Interviewer: How does an antibody grip a mostly helical surface where acidic and basic side chains crowd around a few greasy ones? That is the problem posed by this ArsR family transcriptional regulator from a Candidatus Aminicenantes bacterium.

The target sequence is: MSFDDSIKELEKTYETGLYRADRIRKTLSENPRLRKTFAQLLILSCARFGEIHQKVFVSRKTCYSHLYQLMELGLAKQIAVMDLWNKKNLDKEQIIVLRKFKDWTSKMADKQVNYFAAQTHYFLLTELGKNPEIVDWVVKLEKEYKNS

The starting Fv, numbered sequentially along each chain, is: VH: QVQLTESGPGLVAPSQSLSITCTVSGFSLTYYALHWVRQPPGKGLEWLVVIWSDGSTYYNSALKSRLSISKDNSKSQVFLKMNSLQTDDTAMYYCARSYLMDYWGQGTTLTVSS VL: DIELTQSPATLSVTPGDSVSLSCRASQSVDARLHWYQQKSHESPRLLIKYASNLESGIPSRFSGSGSGTDFTLSINSVETEDFGMYFCQQDYSNVYTFGGGTKLEIK

The predicted pose of the binder on its target:
Amino acid sequence: MSFDDSIKELEKTYETGLYRADRIRKTLSENPRLRKTFAQLLILSCARFGEIHQKVFVSRKTCYSHLYQLMELGLAKQIAVMDLWNKKNLDKEQIIVLRKFKDWTSKMADKQVNYFAAQTHYFLLTELGKNPEIVDWVVKLEKEYKNS
Amino acid sequence: QVQLTESGPGLVAPSQSLSITCTVSGFSLTYYALHWVRQPPGKGLEWLVVIWSDGSTYYNSALKSRLSISKDNSKSQVFLKMNSLQTDDTAMYYCARSYLMDYWGQGTTLTVSS
Amino acid sequence: DIELTQSPATLSVTPGDSVSLSCRASQSVDARLHWYQQKSHESPRLLIKYASNLESGIPSRFSGSGSGTDFTLSINSVETEDFGMYFCQQDYSNVYTFGGGTKLEIK
């Protein structure tokens, strides 16, 4: 499915033009630090905030702002660990999130695990954010920025 | 359905030039990078060159003086030229799509022999 | 250019064994190290992106780890269809490079 076709599917679900291909391309082309956050999420695949932040060298506030901008553009989403706790039917992404959380907390006491389960969110790219057309273009821009 | 097909001359004499074509379908060269990679018989993979969607190119450093890549977006074709062929240029030549080479063609064999 | 050194050159194993393949970069490539499988008479297939992210459709017995200069591809309980060549590849540089490959063969 092309990136433009993916945008049309999202627009059938949402009433705004937030997912227009030209807006996404323009926003990413004009914001190198936002692209870096996008690229790190692509590399990490599924990550807590702290894992992303340690890789992008911006303030915590800026990193949160980037992640929410990517979510507003439809390129990223978050999954709360609490929403998966005791859920019977997990999709592939939810299984990955829960596995990563359990691995991260594997040596913690149950009380501490429950505390983090209530608070932890994982960030992932959406199907739109993983679309090869946009990813190819973003990777190209990242390589140019890194080398300039 | 994504498809890549390489075509070339098969057999070429030493000192001649190679010209091979990658014809693609199921995606647009205006959005995707295209790579050439070769593999000598019984040996590993050697990356040759990429042409990015915007037309910019990067070449294998050891081979860049002999390589040229171009494309025609409207024909969905990418062209590789290699000059001054020698017998050690004998290999399978593949084209591959995207920044991480997620789809590959079947390859075309080039034999450089007198 | 960034050189990738794979070891061992050949691994001979019995189906059911678990194995690890090594890739070492001549300089840091951060996490921009990817793995490809090539079976006999086939084109390469992307297995793992960014050191540890399985490509869609790849069995969970494959895993990857590492960052910087040292990377490992692991196969838990090798199956008969896993025999073939394995290549690492970096895209940290605009000039991509592959490792020399590791041949996984039946003992």
């Amino acid at each position: 499915m092309s990136f433009d076709d993916s945008i049309k599917e999202l627009e059938k679900t949402y009433e705004t033009g937030l997912y227009r291909a030209d807006r996404i391309r323009k926003t990413l082309s004009e914001n190198p630090r936002l692209r870096k956050t996008f690229a790190q999420l692509l590399i990490l695949s599924c990550a807590r905030f702290g894992e992303i932040h340690q890789k992008v060298f911006v303030s915590r506030k800026t990193c949160y702002s980037h992640l929410y901008q990517l979510m507003e553009l439809g390129l990223a989403k978050q999954i709360a660990v609490m929403d998966l706790w005791n859920k019977k039917n997990l999709d592939k992404e939810q299984i990955i999130v829960l596995r990563k959380f359990k691995d991260w907390t594997s040596k913690m006491a149950d009380k501490q695990v429950n505390y983090f389960a209530a608070q932890t969110h994982y960030f992932l790219l959406t199907e739109l954010g993983k679309n090869p057309e946009i990813v190819d273009w973003v990777v190209k821009l990242e390589k140019e920025y890194k080398n300039s | 359905q994504v498809q890549l097909t390489e075509s070339g001359p098969g057999l070429v004499a030493p000192s001649q030039s190679l010209s091979i074509t990658c014809t693609v379908s199921g995606f647009s060269l205006t959005y995707y990078a295209l790579h050439w990679v070769r593999q000598p018989p019984g040996k590993g993979l050697e990356w040759l060159v990429v042409i990015w969607s915007d037309g910019s190119t990067y070449y294998n450093s050891a081979l860049k003086s002999r390589l040229s890549i171009s494309k025609d977006n409207s024909k969905s074709q990418v062209f590789l030229k290699m000059n001054s062929l020698q017998t050690d240029d004998t290999a399978m030549y593949y084209c591959a799509r995207s920044y991480l080479m997620d789809y590959w063609g079947q390859g075309t064999t080039l034999t450089v022999s007198s | 250019d960034i050189e990738l050194t794979q070891s061992p050159a050949t691994l001979s194993v019995t189906p059911g064994d678990s194995v690890s393949l090594s890739c070492r970069a001549s300089q840091s490539v951060d996490a921009r190290l990817h793995w490809y499988q090539q079976k006999s008479h086939e084109s390469p297939r992307l297995l793992i992106k960014y050191a540890s992210n399985l490509e869609s459709g790849i069995p969970s017995r494959f895993s990857g780890s590492g960052s910087g200069t040292d990377f490992t591809l692991s196969i838990n309980s090798v199956e008969t269809e896993d025999f073939g060549m394995y290549f690492c590849q970096q895209d940290y540089s605009n000039v991509y490079t592959f490792g020399g490959g590791t041949k996984l063969e039946i003992k």

Designer: It needs to match the charges while covering the nonpolar patches. All the structures and outcomes here are predicted, and none is measured. Each design modifies the template, meaning the best design so far.

Interviewer: Take heavy-chain Y32->D with light-chain A31->M and Y96->Q. Y32 rests against target P132 and E133, while A31 grazes target I43 and Y96 grazes target K143.

Designer: Predicted binding is greatly reduced, and no reliable complex emerges. An aspartate beside target E133 could be repelled, but the three substitutions cannot be separated.

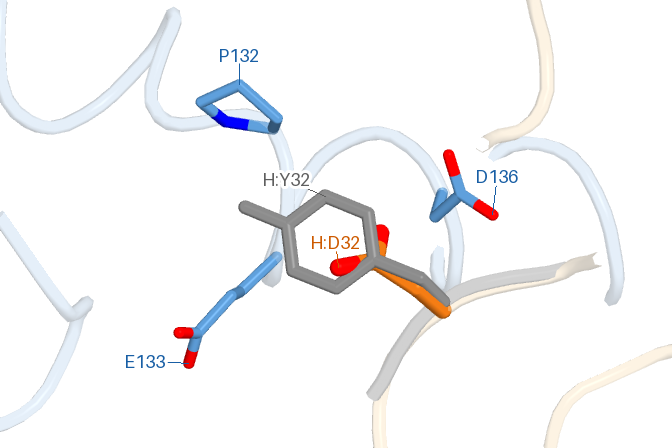
Heavy-chain Y32->D is overlaid on the template's pose near target P132, E133 and D136, with the old side chain gray, the new one orange and target residues blue. In every panel, a dashed line is a polar contact in that particular model; the description keeps to bonds found in a majority of the models.

Interviewer: What about heavy-chain R97->N? The arginine only brushes target P132.

Designer: It is predicted to weaken binding sharply, leaving the pose uncertain. So faint a contact does not explain that. Perhaps the arginine supports the shape of CDR-H3.

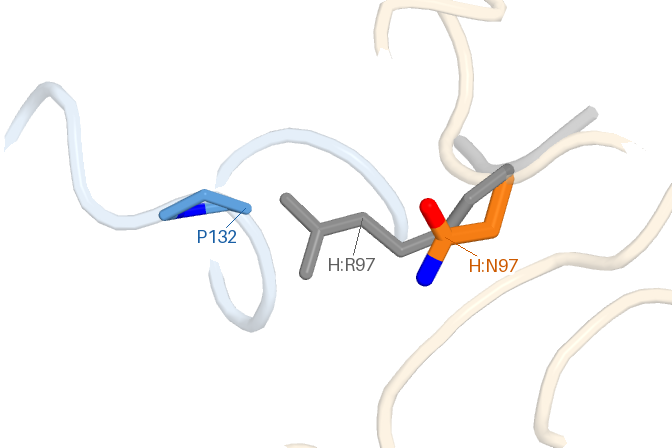
Heavy-chain R97->N is shown with target P132.

Interviewer: Light-chain Y92->F, S93->R and N94->S come together. Y92 leans on target K146, the other two skim target K143, and N94 also skims target N147.

Designer: The design is far inferior by the score, with no dependable placement. Adding arginine near two target lysines may be unfavorable, though it is not tested alone.

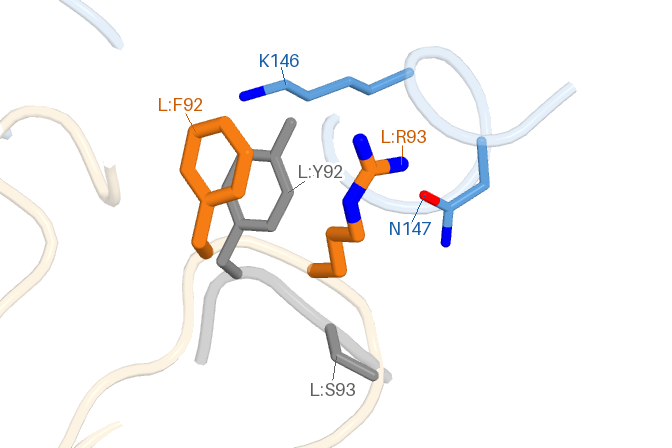
Light-chain Y92->F and S93->R appear with target K146 and N147.

Interviewer: Heavy-chain S98 hydrogen-bonds to target D136. What does S98->H do?

Designer: Predicted binding is much reduced, and the docking becomes unreliable. Histidine may give up the serine's bond without making a useful replacement contact.

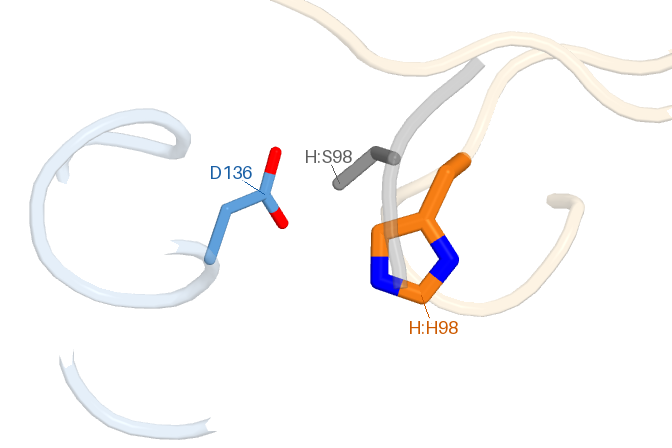
Heavy-chain S98->H is drawn beside target D136.

Interviewer: Consider heavy-chain Y31->I and S56->L with light-chain N53->D. Y31 lies against target R25 and E133, S56 hydrogen-bonds to target K140, and N53 to the backbone of target I43.

Designer: Together they are predicted to weaken binding greatly, with no trustworthy pose. Losing an aromatic surface and possibly two hydrogen bonds could add up.

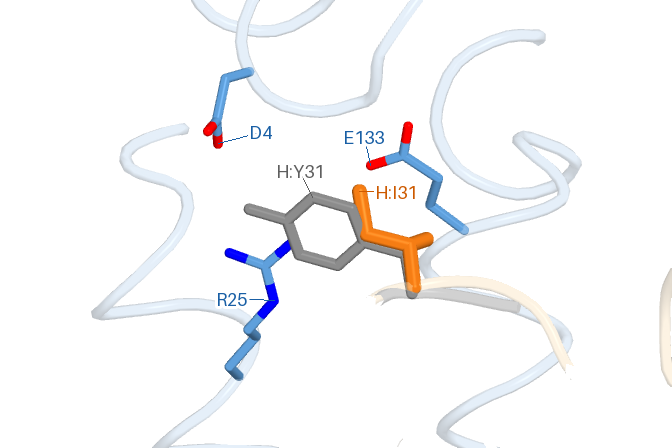
Heavy-chain Y31->I is overlaid on the template's pose near target D4, R25 and E133.

Interviewer: Light-chain Y50 covers target L42 and I43. How does Y50->F fare?

Designer: Predicted binding is essentially unchanged, so the template stays. Phenylalanine covers the same pair, suggesting the hydroxyl is dispensable. Elsewhere, heavy-chain D54 nestles against target K140.

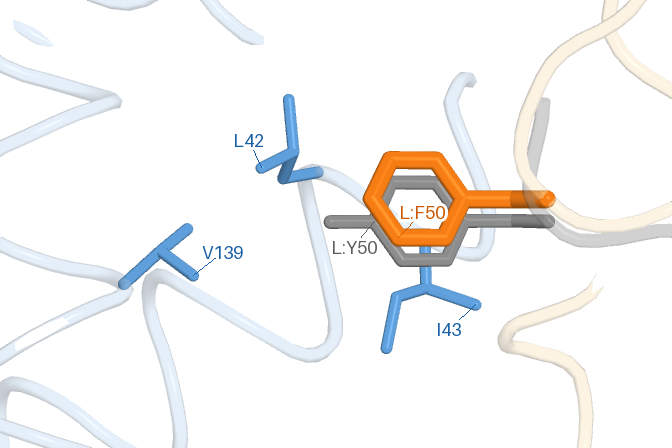
Light-chain Y50->F is shown with target L42, I43 and V139.

Interviewer: Now heavy-chain Y31->K and Y99->M, plus light-chain Y50->I. Y31 and Y50 sit as before, and Y99 contacts target V135, D136 and V139, with a backbone hydrogen bond to D136.

Designer: By the score this is far inferior, and its placement is unresolved. Three interface rings disappear at once, and any of those losses might be responsible.

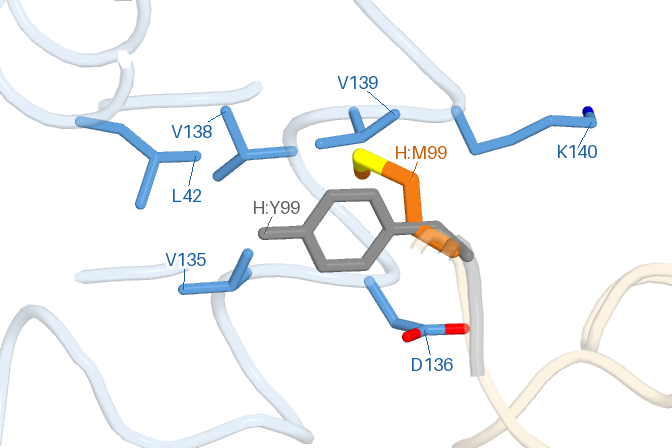
Heavy-chain Y99->M is overlaid on the template's pose among target L42, V135, D136, V138, V139 and K140.

Interviewer: And heavy-chain R97->Q with light-chain R32->S? R97 brushes target P132, and R32 sits near the like charge of target K146.

Designer: Predicted binding is heavily reduced, without a credible complex. Any relief of repulsion is apparently outweighed. Both replacements of heavy-chain R97 accompany large losses, which fits a structural role, though light-chain R32 may matter too.

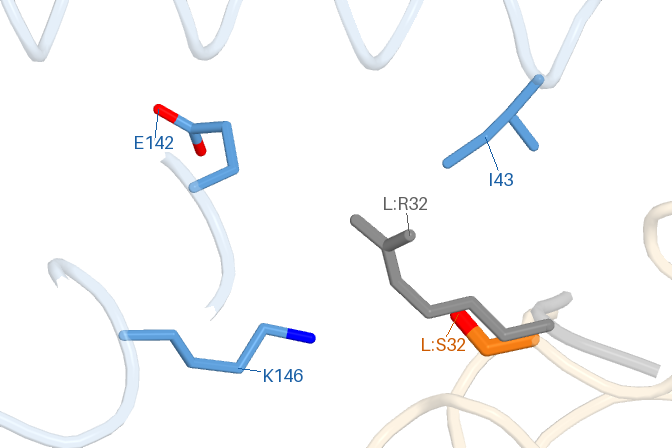
Light-chain R32->S appears with target I43, E142 and K146.

Interviewer: What of light-chain Y50->I alone, where the tyrosine covers target L42 and I43?

Designer: This is enough to weaken predicted binding drastically and leave no firm pose. Since phenylalanine is tolerated, the patch probably needs a broad, flat ring, which branched isoleucine cannot supply.

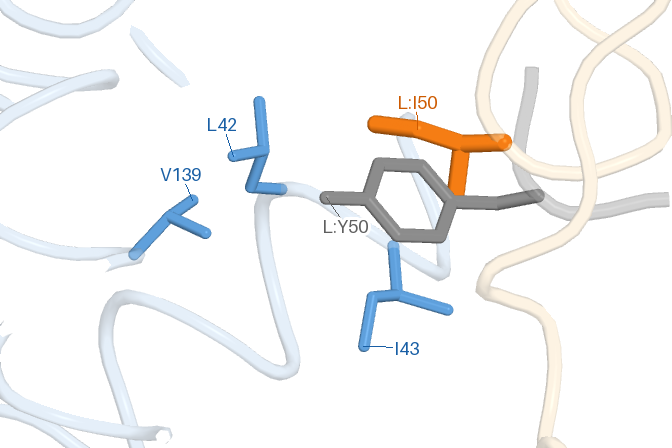
Light-chain Y50->I is drawn with target L42, I43 and V139.

Interviewer: How about heavy-chain Y32->F, at the ring resting against target P132 and E133?

Designer: Predicted binding is improved, and this becomes the template. Phenylalanine keeps both contacts and also reaches target D136. Without the hydroxyl, the ring may settle more snugly.

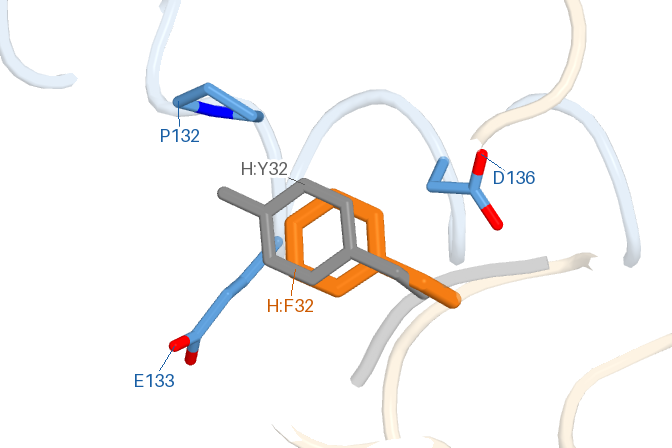
Heavy-chain Y32->F is shown beside target P132, E133 and D136.

Interviewer: Heavy-chain S98->Y is paired with light-chain A31->L. The serine starts out bonded to target D136, and the alanine grazes target I43.

Designer: The pair is superior by the score and is carried forward. Y98 spreads over target P132, V135 and D136, and L31 presses against I43. Heavy-chain W52 and Y99 lose packing against target K143 and D136, respectively. Extra nonpolar burial probably compensates, although neither substitution can take sole credit. Given the histidine result, bulk alone at heavy-chain 98 seems insufficient.

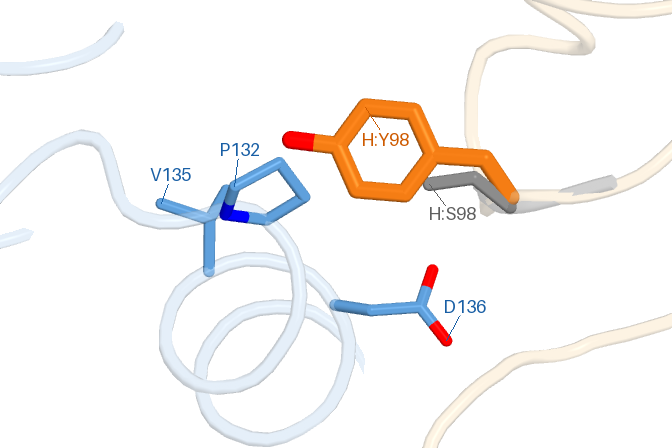
Heavy-chain S98->Y appears with target P132, V135 and D136.

Interviewer: In this template, heavy-chain S56 only skims target K140 and E144. What happens with S56->E?

Designer: Predicted binding is reduced. The glutamate lies along K140 and forms a salt bridge with it, but also approaches E144. That repulsion plausibly outweighs the attraction.

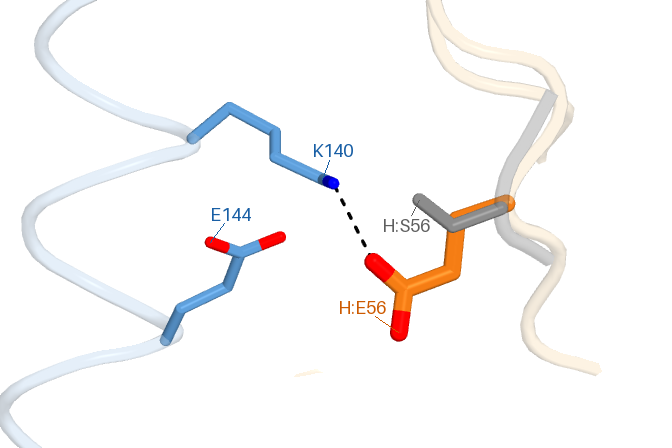
Heavy-chain S56->E is drawn with target K140 and E144.

Interviewer: Heavy-chain A33 hydrogen-bonds to target D136 through its backbone. And A33->V?

Designer: It is predicted to weaken binding severely. The bond survives, valine presses on D136, and heavy-chain W52 regains target K143. The contacts show no obvious defect, but valine may crowd the aspartate or shield it from water.

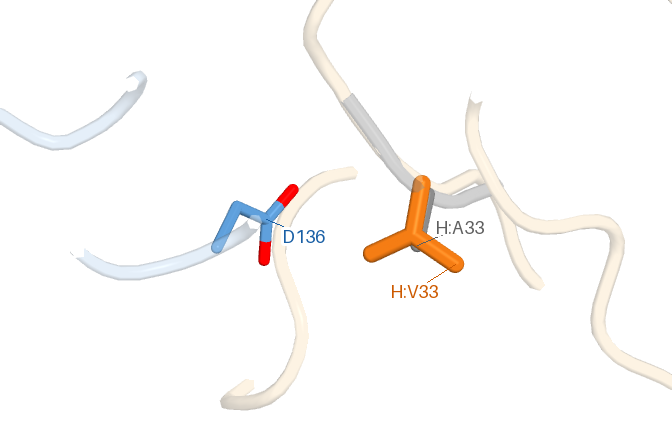
Heavy-chain A33->V is shown beside target D136.

Interviewer: Take heavy-chain F32->R with light-chain N53->H and N94->M. F32 meets target P132 and E133, N53 bonds to the target I43 backbone, and N94 skims target K143 and N147.

Designer: The result is far inferior by the score. The new arginine keeps P132 but forms no salt bridge with E133. H53 loses the hydrogen bond, merely brushing target I43, L44 and S45, while M94 lies against target K143 and E144. Heavy-chain W52 gains target D136, and Y98 loses target V135. Disturbed aromatic packing is one possible cause.

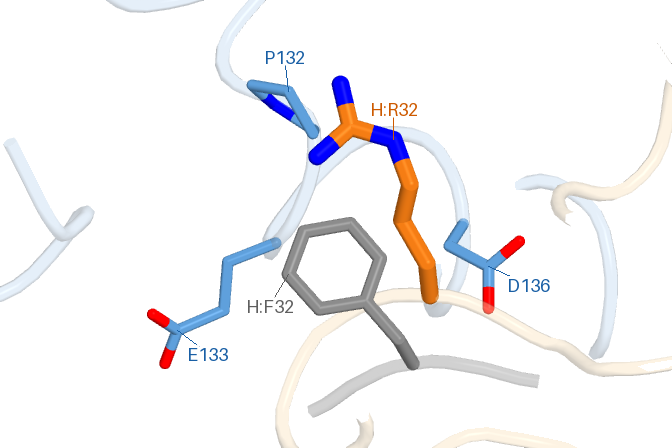
Heavy-chain F32->R appears with target P132, E133 and D136.

Interviewer: What about light-chain Y50->F, N53->T and Y92->D? Y50 covers target L42 and I43, N53 bonds to the I43 backbone, and Y92 now only grazes target K143, K146 and N147.

Designer: These are predicted to strengthen binding, giving a new template. F50 keeps its contacts, and T53 gives up the bond, just brushing target S45. D92 makes a salt bridge and a backbone hydrogen bond with K146. That pairing is a plausible source of the gain, since Y50->F was neutral earlier, but it is not isolated.

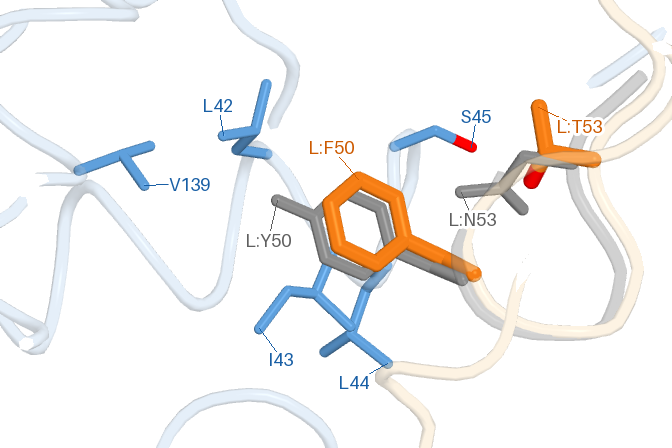
Light-chain Y50->F and N53->T are drawn with target L42, I43, L44, S45 and V139.

Interviewer: And heavy-chain A33->F, at the alanine whose backbone bonds to target D136?

Designer: Predicted binding is greatly reduced. The bond persists, and the ring contacts target D136, V139 and K140. However, heavy-chain S56 and Y58 lose hydrogen bonds to target K140 and E144, and light-chain R32 loses a salt bridge to target E142. Heavy-chain D54 also nears the like charge of E144. As with valine, there seems to be too little room.

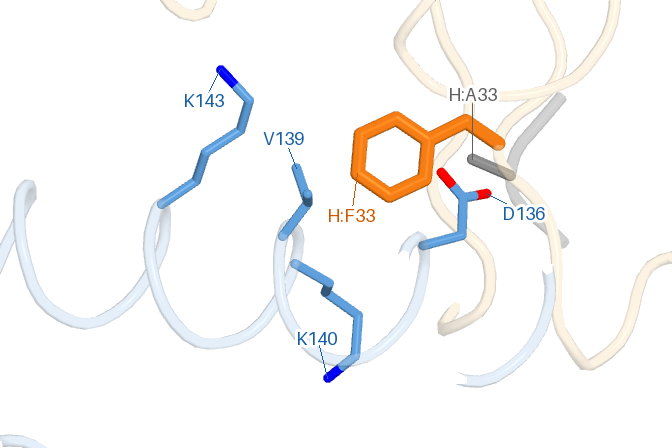
Heavy-chain A33->F is shown with target D136, V139, K140 and K143.

Interviewer: Which design is best overall?

Designer: The one carrying heavy-chain Y32->F and S98->Y with light-chain A31->L, Y50->F, N53->T and Y92->D. It is far superior to the start by the score, with a confidently modelled interface.

Its sequence is: VH: QVQLTESGPGLVAPSQSLSITCTVSGFSLTYFALHWVRQPPGKGLEWLVVIWSDGSTYYNSALKSRLSISKDNSKSQVFLKMNSLQTDDTAMYYCARYYLMDYWGQGTTLTVSS VL: DIELTQSPATLSVTPGDSVSLSCRASQSVDLRLHWYQQKSHESPRLLIKFASTLESGIPSRFSGSGSGTDFTLSINSVETEDFGMYFCQQDDSNVYTFGGGTKLEIK

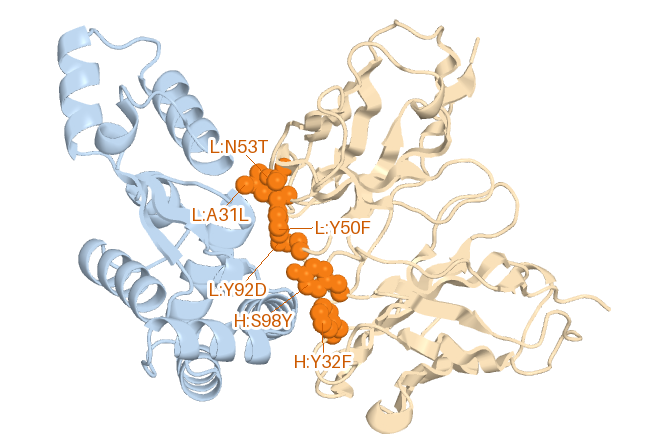
The whole final complex shows the target in pale blue, the binder in pale orange and side chains differing from the start as orange spheres.

Interviewer: So what does this target want from a binder?

Designer: The predictions favor aromatic rings at heavy-chain 32, 98 and 99, over target P132, V135 and V139. They favor another at light-chain 50 over target L42 and I43, with leucine at light-chain 31 alongside. Heavy-chain A33 stays small, its backbone bonded to target D136, and heavy-chain W52 lies across target D136, K140 and K143.

Around that core, acids meet target lysines: heavy-chain D54 with K140, and light-chain D30, D91 and D92 with K55, K143 and K146. Light-chain R32 pairs with target E142.

The predictions disfavor enlarging heavy-chain A33, replacing heavy-chain R97, putting histidine at heavy-chain 98, trading the light-chain 50 ring for isoleucine, or placing an acid at heavy-chain 56, where reaching target K140 also means approaching E144.